Review of a minibinder design against methionine aminopeptidase

The target was methionine aminopeptidase.

Target sequence: MIAMEKEAVEGFKEAGEISRKAKALIRKLVKPGALVLDLVNKVEDLIEKEGAKPGFPLNFSINSIAAHYTPPSGAELEVGEDDIIKIDTGVHVDGYPADTAITISTSESETHLNLIAAAEAALEKATEIVSPGILVGELGAVIQKEIESYGLKPIENLCGHSVERYNLHAGMTIPNVAGKGPELKEGMAIAIEPFSTDGVGRVSDAPDVYIYEYMRDVPTRNRDARKILAMARDDFSKLPFATRWLGIPELKSRIALKELVNSKAIYSYPVLKEAGGGLVAQAEHTMIVTADGAKVTT

Starting binder sequence: MDEELIAITVKIEELGMRLGQMFDKEDLREAREAVRRGKRLVRRAERQPQTKERRELIERLKKAIKKLAKQLEYYSDRDDEDEEQ

Structure prediction before any mutation:
Amino acid sequence: MIAMEKEAVEGFKEAGEISRKAKALIRKLVKPGALVLDLVNKVEDLIEKEGAKPGFPLNFSINSIAAHYTPPSGAELEVGEDDIIKIDTGVHVDGYPADTAITISTSESETHLNLIAAAEAALEKATEIVSPGILVGELGAVIQKEIESYGLKPIENLCGHSVERYNLHAGMTIPNVAGKGPELKEGMAIAIEPFSTDGVGRVSDAPDVYIYEYMRDVPTRNRDARKILAMARDDFSKLPFATRWLGIPELKSRIALKELVNSKAIYSYPVLKEAGGGLVAQAEHTMIVTADGAKVTT
Amino acid sequence: MDEELIAITVKIEELGMRLGQMFDKEDLREAREAVRRGKRLVRRAERQPQTKERRELIERLKKAIKKLAKQLEYYSDRDDEDEEQ
């Protein structure tokens, strides 16, 4: 008997196919001078045109930003002449997610190329040893060793994760450094996402927040807060959402979001920056753990 | 009792979301304590009269505890507890 149901396998596969189209599109669009908001909108539009939905807001993280930047409404940020850019793409088909990332350099910087190569090599090496019964800490050890062989550091406090239908963080951590941990099991879906850096190898929260996620219903008198919470629960299927998706004027949405965070109705995802100001690269695939190893869907 | 069940469940779920993406030593300490407190509260709550609402709160807490405890298994050897006396 196949450990994962055929419907689930097909859902993960279809989401993965669309995510590959999204990655191909963004590689074509990223050029110095391009407006980041336009690029993100075009990729998210492609995902919807293909009959899927964003699994989370497209992350477009430049230089020392490691994760969780997505442009707000009206953002004027442009791609620079010498940027290293992490593009993390979420796609879901009927709740079956694809979580995948690539890193693009807009220049021929040897530093950028070395960072990208390290992250990609780490992902490849970790993927090669995925099998039922392997400890997640063994995956982290391979990632760490490979990145360090490039003279770089993994970001030790970022991690991959198991995924499930409508659930991007299904409870198993896939580390980027050596450790212990539970065993992988046949039929799991996981995202492995090495981060390489020439900085100190840790991230910290920046004050900006552009991504949120539904947690629970909470009564509120604020009409905009009720609307946002209903959208988060129903329109966004309790998956992460961007402030730019709300269609509510910025001041009103900011007040409502603050109330919802304070009441624990939604969770905030601050922008994450490399703590020493170093440059960051990321590589990520989603894969199914089969008896014969990893089946990469992205 | 029911307010306590809600409060610890929210705390555990928030920590799980944090640890699903990033962490630090303080988050790990809070998560371990939250799991211990959650388990104690489940035991206390199960010994009291049950309502449909209370059973649902207990089940949500158990699920949150199980998920967070599984995440914490990875971090056990990065803890420097063998140096604390």

All structures, and whether each mutation strengthened or weakened binding, were computed predictions that no experiment checked.

The first mutant put leucine in place of the binder's Met17, in helix 1, and predicted affinity stayed about the same. Methionine had rested against the target's Glu213, Met215 and Tyr267, whereas the shorter leucine reached only Tyr267. The extra reach apparently added little, and the starting design remained the parent.

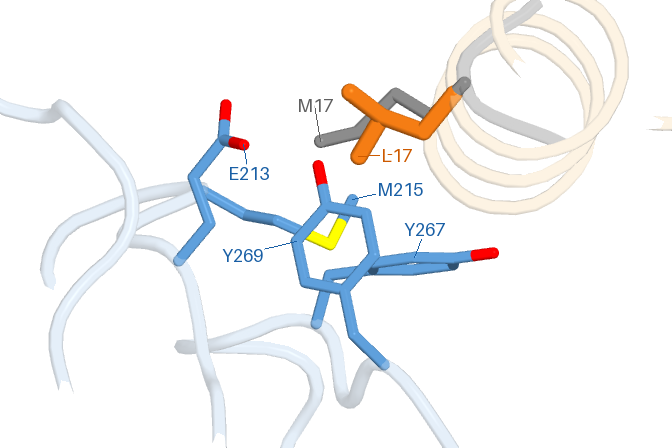
Leucine (orange) in place of the binder's Met17 (gray), with target residues Glu213, Met215, Tyr267 and Tyr269 in blue. The close-ups each come from a single predicted structure, whose polar contacts are dashed; the text follows the consensus of the predictions, so the two can differ.

Asparagine in place of Tyr74, in the binder's loop after helix 3, was predicted to be harmless. Tyrosine had lain against the target's Val136 and Pro175 and hydrogen-bonded to the backbone of Val177. Asparagine instead bonded to the target's Thr173 and touched Pro182. The new contacts may have offset those lost, and the mutation was not kept.

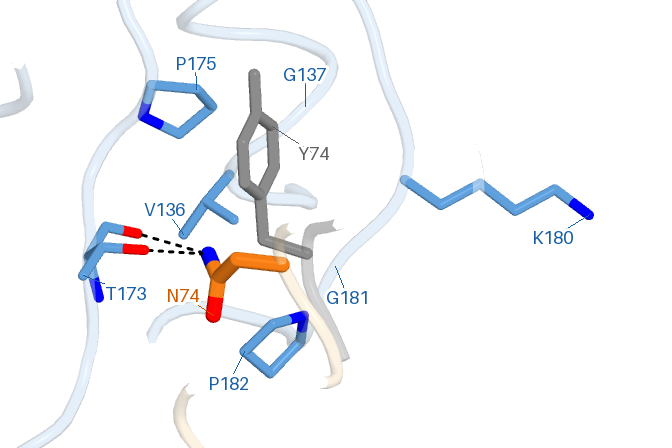
Asparagine in place of Tyr74, with target residues including Val136, Thr173, Pro175 and Pro182.

A mutant with leucine in place of Glu14 and lysine in place of Arg18, both in binder helix 1, ranked lower and was dropped. Leucine kept contact with the target's Met215 and Lys264 and added Tyr267, but could not form glutamate's salt bridge to Lys264. Lysine, though still positive, lost arginine's salt bridge to the target's Asp205, while its backbone bonded to Tyr267. Lost charge pairing was a plausible cause, but neither mutation was tested alone.

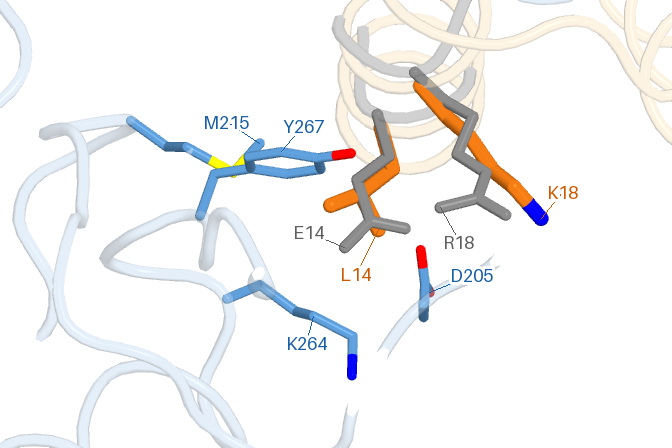
Leucine in place of Glu14 and lysine in place of Arg18, with the target's Asp205, Met215, Lys264 and Tyr267.

With threonine in place of Phe23, in the loop after helix 1, the binder ranked about level with the parent. Threonine preserved the backbone-to-backbone hydrogen bond with the target's Asn157 but gave up the ring's contact with Glu156 and Asn157. Hydrogen bonds from binder Gln21 to target His68 and from binder Lys67 to target His169 also disappeared. The ring seemed dispensable, though the parent was retained.

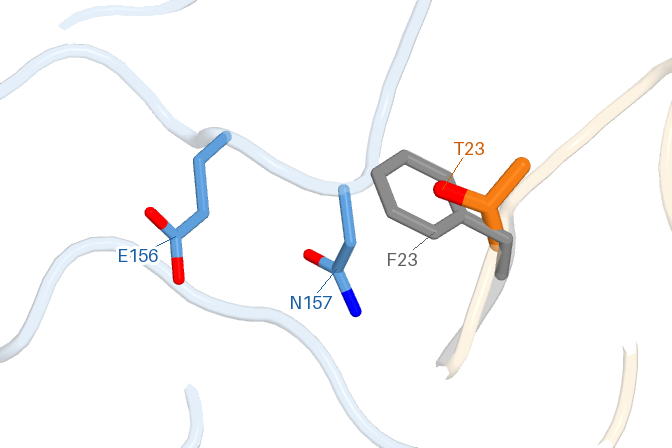
Threonine in place of Phe23, beside the target's Glu156 and Asn157.

Predicted affinity decreased with leucine in place of the binder's Arg18 and phenylalanine in place of its loop residue Tyr75. Leucine forfeited the salt bridge to the target's Asp205 and only grazed Tyr267, while either ring at binder position 75 merely brushed the target's Thr173. The mutant was discarded. This second decrease on losing the bridge suggested that Arg18 mattered, although its effect was again not isolated.

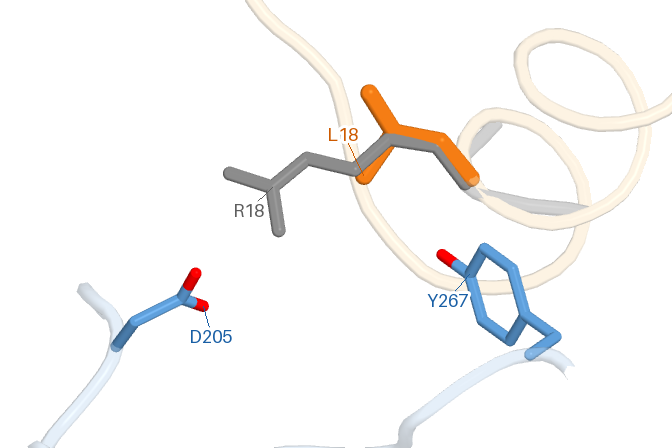
Leucine in place of Arg18, with the target's Asp205 and Tyr267.

Threonine in place of Glu73, in binder helix 3, was expected to leave affinity essentially unchanged. Glutamate had only skimmed the target's Gly181 and Pro182, and threonine made no lasting contact, consistent with a peripheral position. Contacts elsewhere shifted without evident net benefit, and the parent stood.

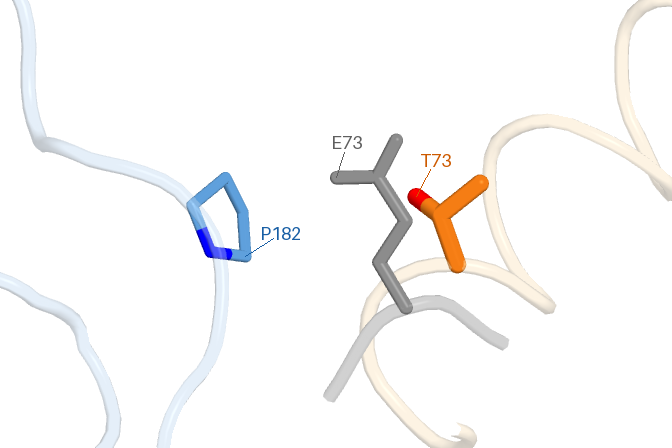
Threonine in place of Glu73, with the target's Pro182.

Tryptophan in place of Val10, in helix 1, left the binder about as likely to bind, by the model. Both side chains leaned on the target's Arg216 and Lys264, so the larger ring found no new steady partner. The binder's hydrogen bonds to the target's His68 and His169 were again lost at no apparent cost. Valine was retained.

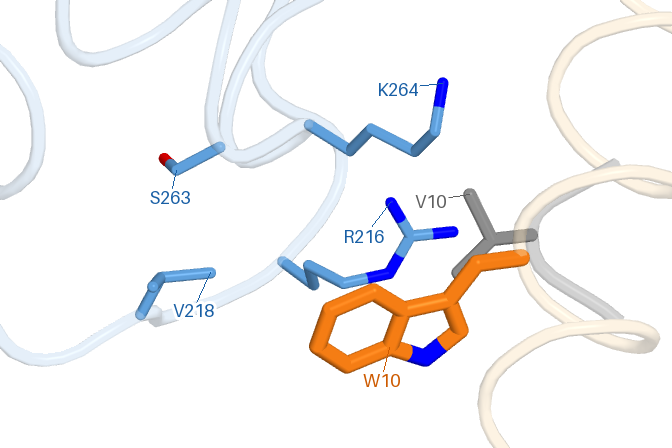
Tryptophan in place of Val10, with the target's Arg216, Val218, Ser263 and Lys264.

Glutamate in place of the binder's loop residue Asp24, together with leucine in place of Arg60 in helix 3, was predicted to be harmful. The longer glutamate gained a salt bridge to the target's Arg202 and a hydrogen bond to Asn157. Leucine, however, could not reproduce arginine's hydrogen bond to the backbone of the target's Met215 and fell out of contact. That loss may have outweighed the gains, and neither mutation was kept.

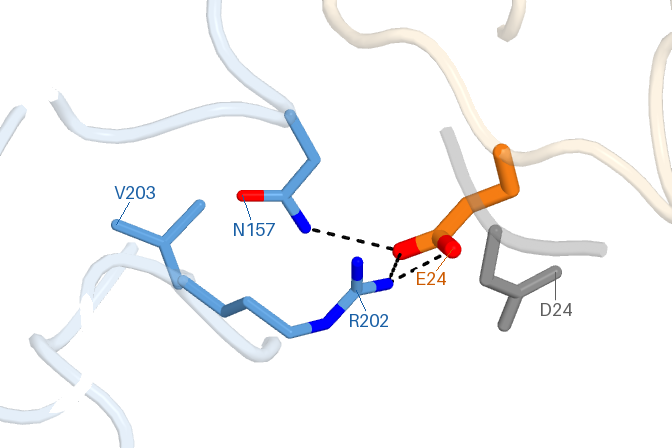
Glutamate in place of Asp24, with the target's Asn157, Arg202 and Val203.

Threonine in place of the binder's Gln21 and isoleucine in place of its Phe23 were together expected to enhance affinity. At the end of helix 1, glutamine had hydrogen-bonded to the target's His68 and Tyr267; threonine instead nestled against His68 and kept the contact with Tyr269. Isoleucine held the backbone pairing with the target's Asn157 and lay against that residue. Compact, branched side chains may have seated this turn better, but the credit could not be divided. This mutant became the parent.

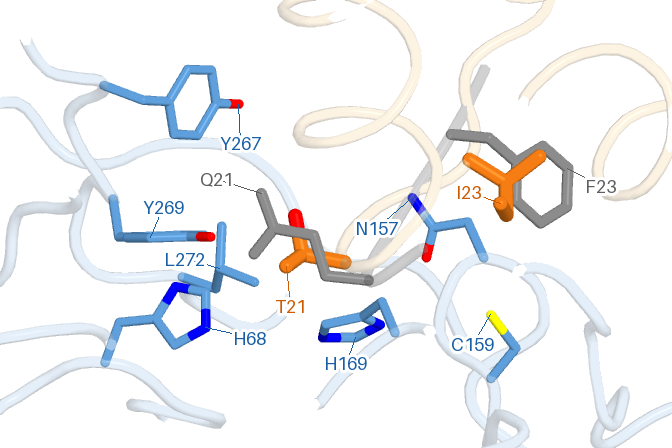
Threonine in place of Gln21 and isoleucine in place of Phe23, with target residues including His68, Asn157, Tyr267 and Tyr269.

Serine in place of Glu13 in binder helix 1, with glycine in place of Asp77 in helix 4, ranked about the same as the new parent. Glutamate had scarcely reached the target's Met215 and Arg216, and glycine loosened aspartate's contact with the target's Lys180. The bond from binder Arg60 to target Met215 also vanished without a clear penalty. The pair was not adopted.

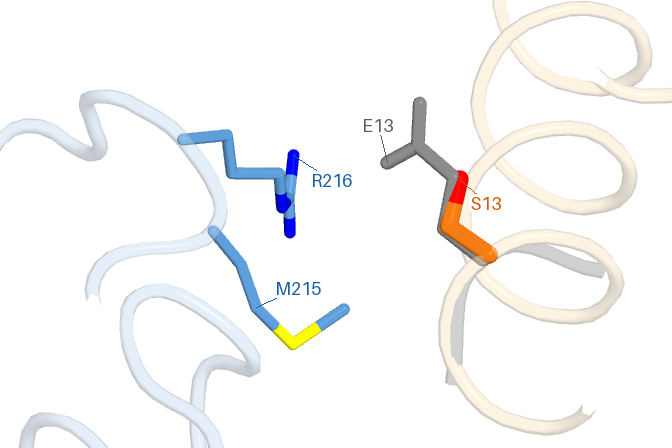
Serine in place of Glu13, with the target's Met215 and Arg216.

Tyrosine in place of Gly20 in helix 1 and glutamate in place of Arg60 made the binder less likely to bind, by the model. Glycine's backbone had hydrogen-bonded to the target's His169; tyrosine lost that bond, lying against His169 and bonding to the backbone of Gly171. Glutamate lost arginine's contacts with the target's Met215 and Arg216, even though its charge might have suited Arg216. Either mutation could have been responsible, and both were dropped.

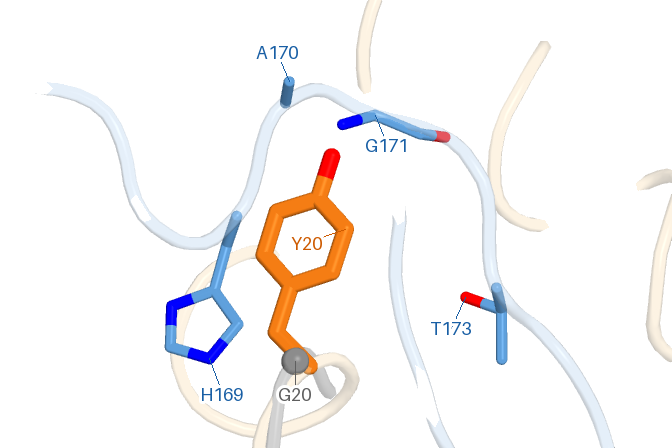
Tyrosine in place of Gly20, with the target's His169, Ala170, Gly171 and Thr173.

Leucine in place of the binder's Arg60, now alone, was expected to reduce affinity. Contact with the target's Met215 and Arg216 disappeared, and binder Lys67 let go of the target's His169 and Ala170. Since the Met215 bond had been lost earlier without penalty, arginine probably contributed more than that bond, perhaps by holding helix 3 in position. Arginine stayed.

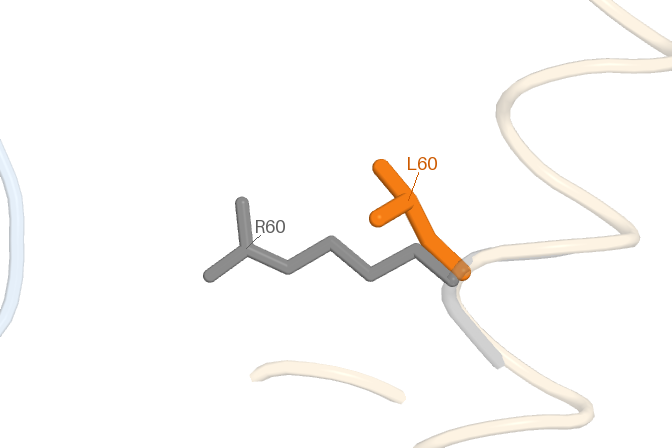
Leucine in place of Arg60, with the old binder overlaid on the new pose and no target residue near enough to draw.

Predicted affinity hardly moved with asparagine in place of Glu81, in binder helix 4. A salt bridge to the target's Lys180 gave way to a glancing contact, suggesting that this charge pair was worth little. The parent was unchanged.

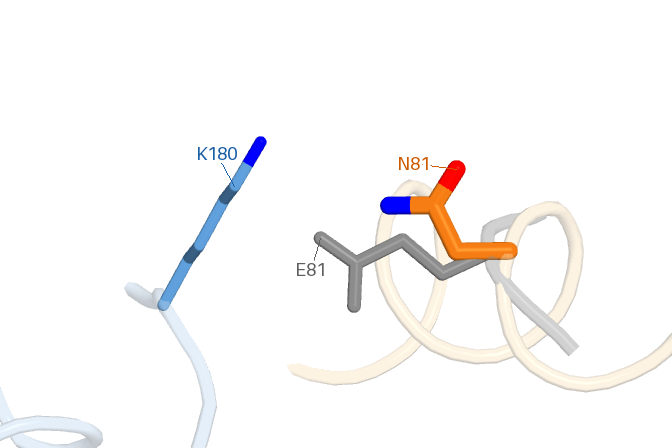
Asparagine in place of Glu81, with the target's Lys180.

Glutamate in place of the binder's Gly20 ranked lower and was not kept. Like tyrosine, it rested on the target's His169 but lost the backbone hydrogen bond to it. The shared loss suggested that glycine's lack of a side chain let helix 1 approach closely.

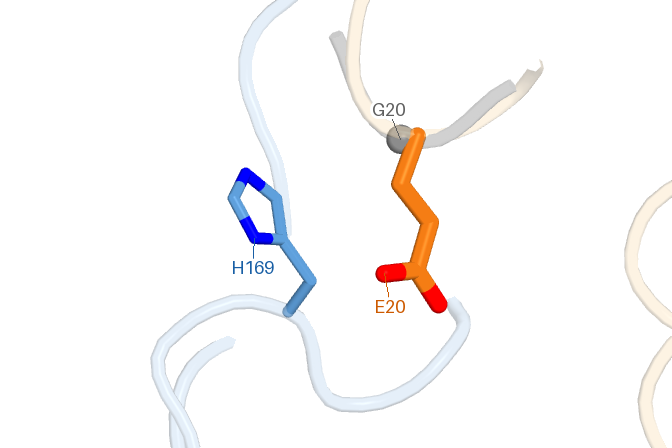
Glutamate in place of Gly20, with the target's His169.

Arginine in place of the binder's loop residue Tyr75 was predicted to be helpful. Tyrosine's contact with the target's Thr173 was replaced by a backbone-to-backbone hydrogen bond with Lys180. Binder Glu73 also settled against target Pro182, and binder Asp80 formed a salt bridge with target Lys180. Because arginine bonded through its backbone, the gain may have come from a repositioned loop more than from its charge. The mutation was carried forward.

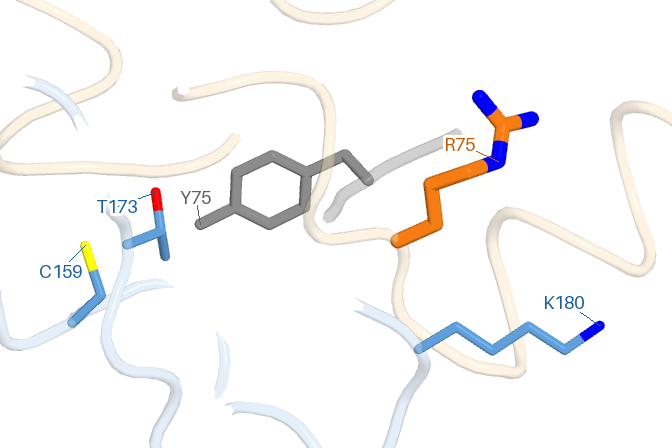
Arginine in place of Tyr75, with the target's Cys159, Thr173 and Lys180.

That mutant was the best design overall, carrying threonine in place of Gln21, isoleucine in place of Phe23 and arginine in place of Tyr75. It ranked far higher than the start, and its interface was predicted with confidence.

Final binder sequence: MDEELIAITVKIEELGMRLGTMIDKEDLREAREAVRRGKRLVRRAERQPQTKERRELIERLKKAIKKLAKQLEYRSDRDDEDEEQ

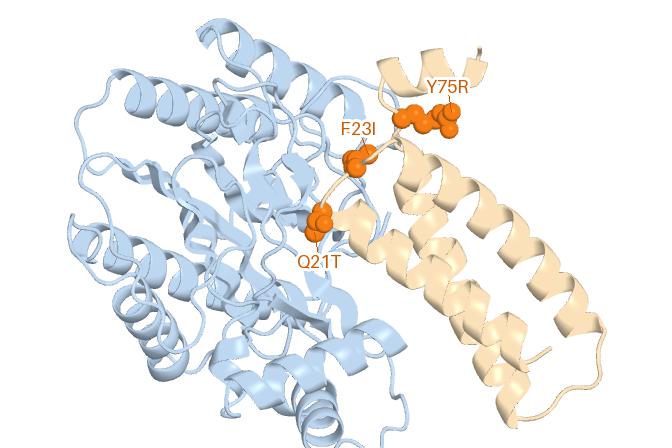
The whole final complex, with the target pale blue, the binder pale orange and the side chains that differ from the start as orange spheres.

Overall, the predictions favored a binder with glycine at position 20, beside the target's His169, and arginine at 60, reaching the target's Met215. They also favored compact, branched threonine and isoleucine together at 21 and 23, against the target's His68, Tyr269 and Asn157, and arginine at 75, with its backbone paired to the target's Lys180. Less directly, they supported keeping binder Glu14 and Arg18 opposite target Lys264 and Asp205. Binder positions 10, 13, 17, 73, 74, 77 and 81 tolerated the substitutions tried, without predicted gain. The changes to avoid, by the model, were a large side chain at 20, leucine or glutamate at 60, and probably any that broke the salt bridges of helix 1.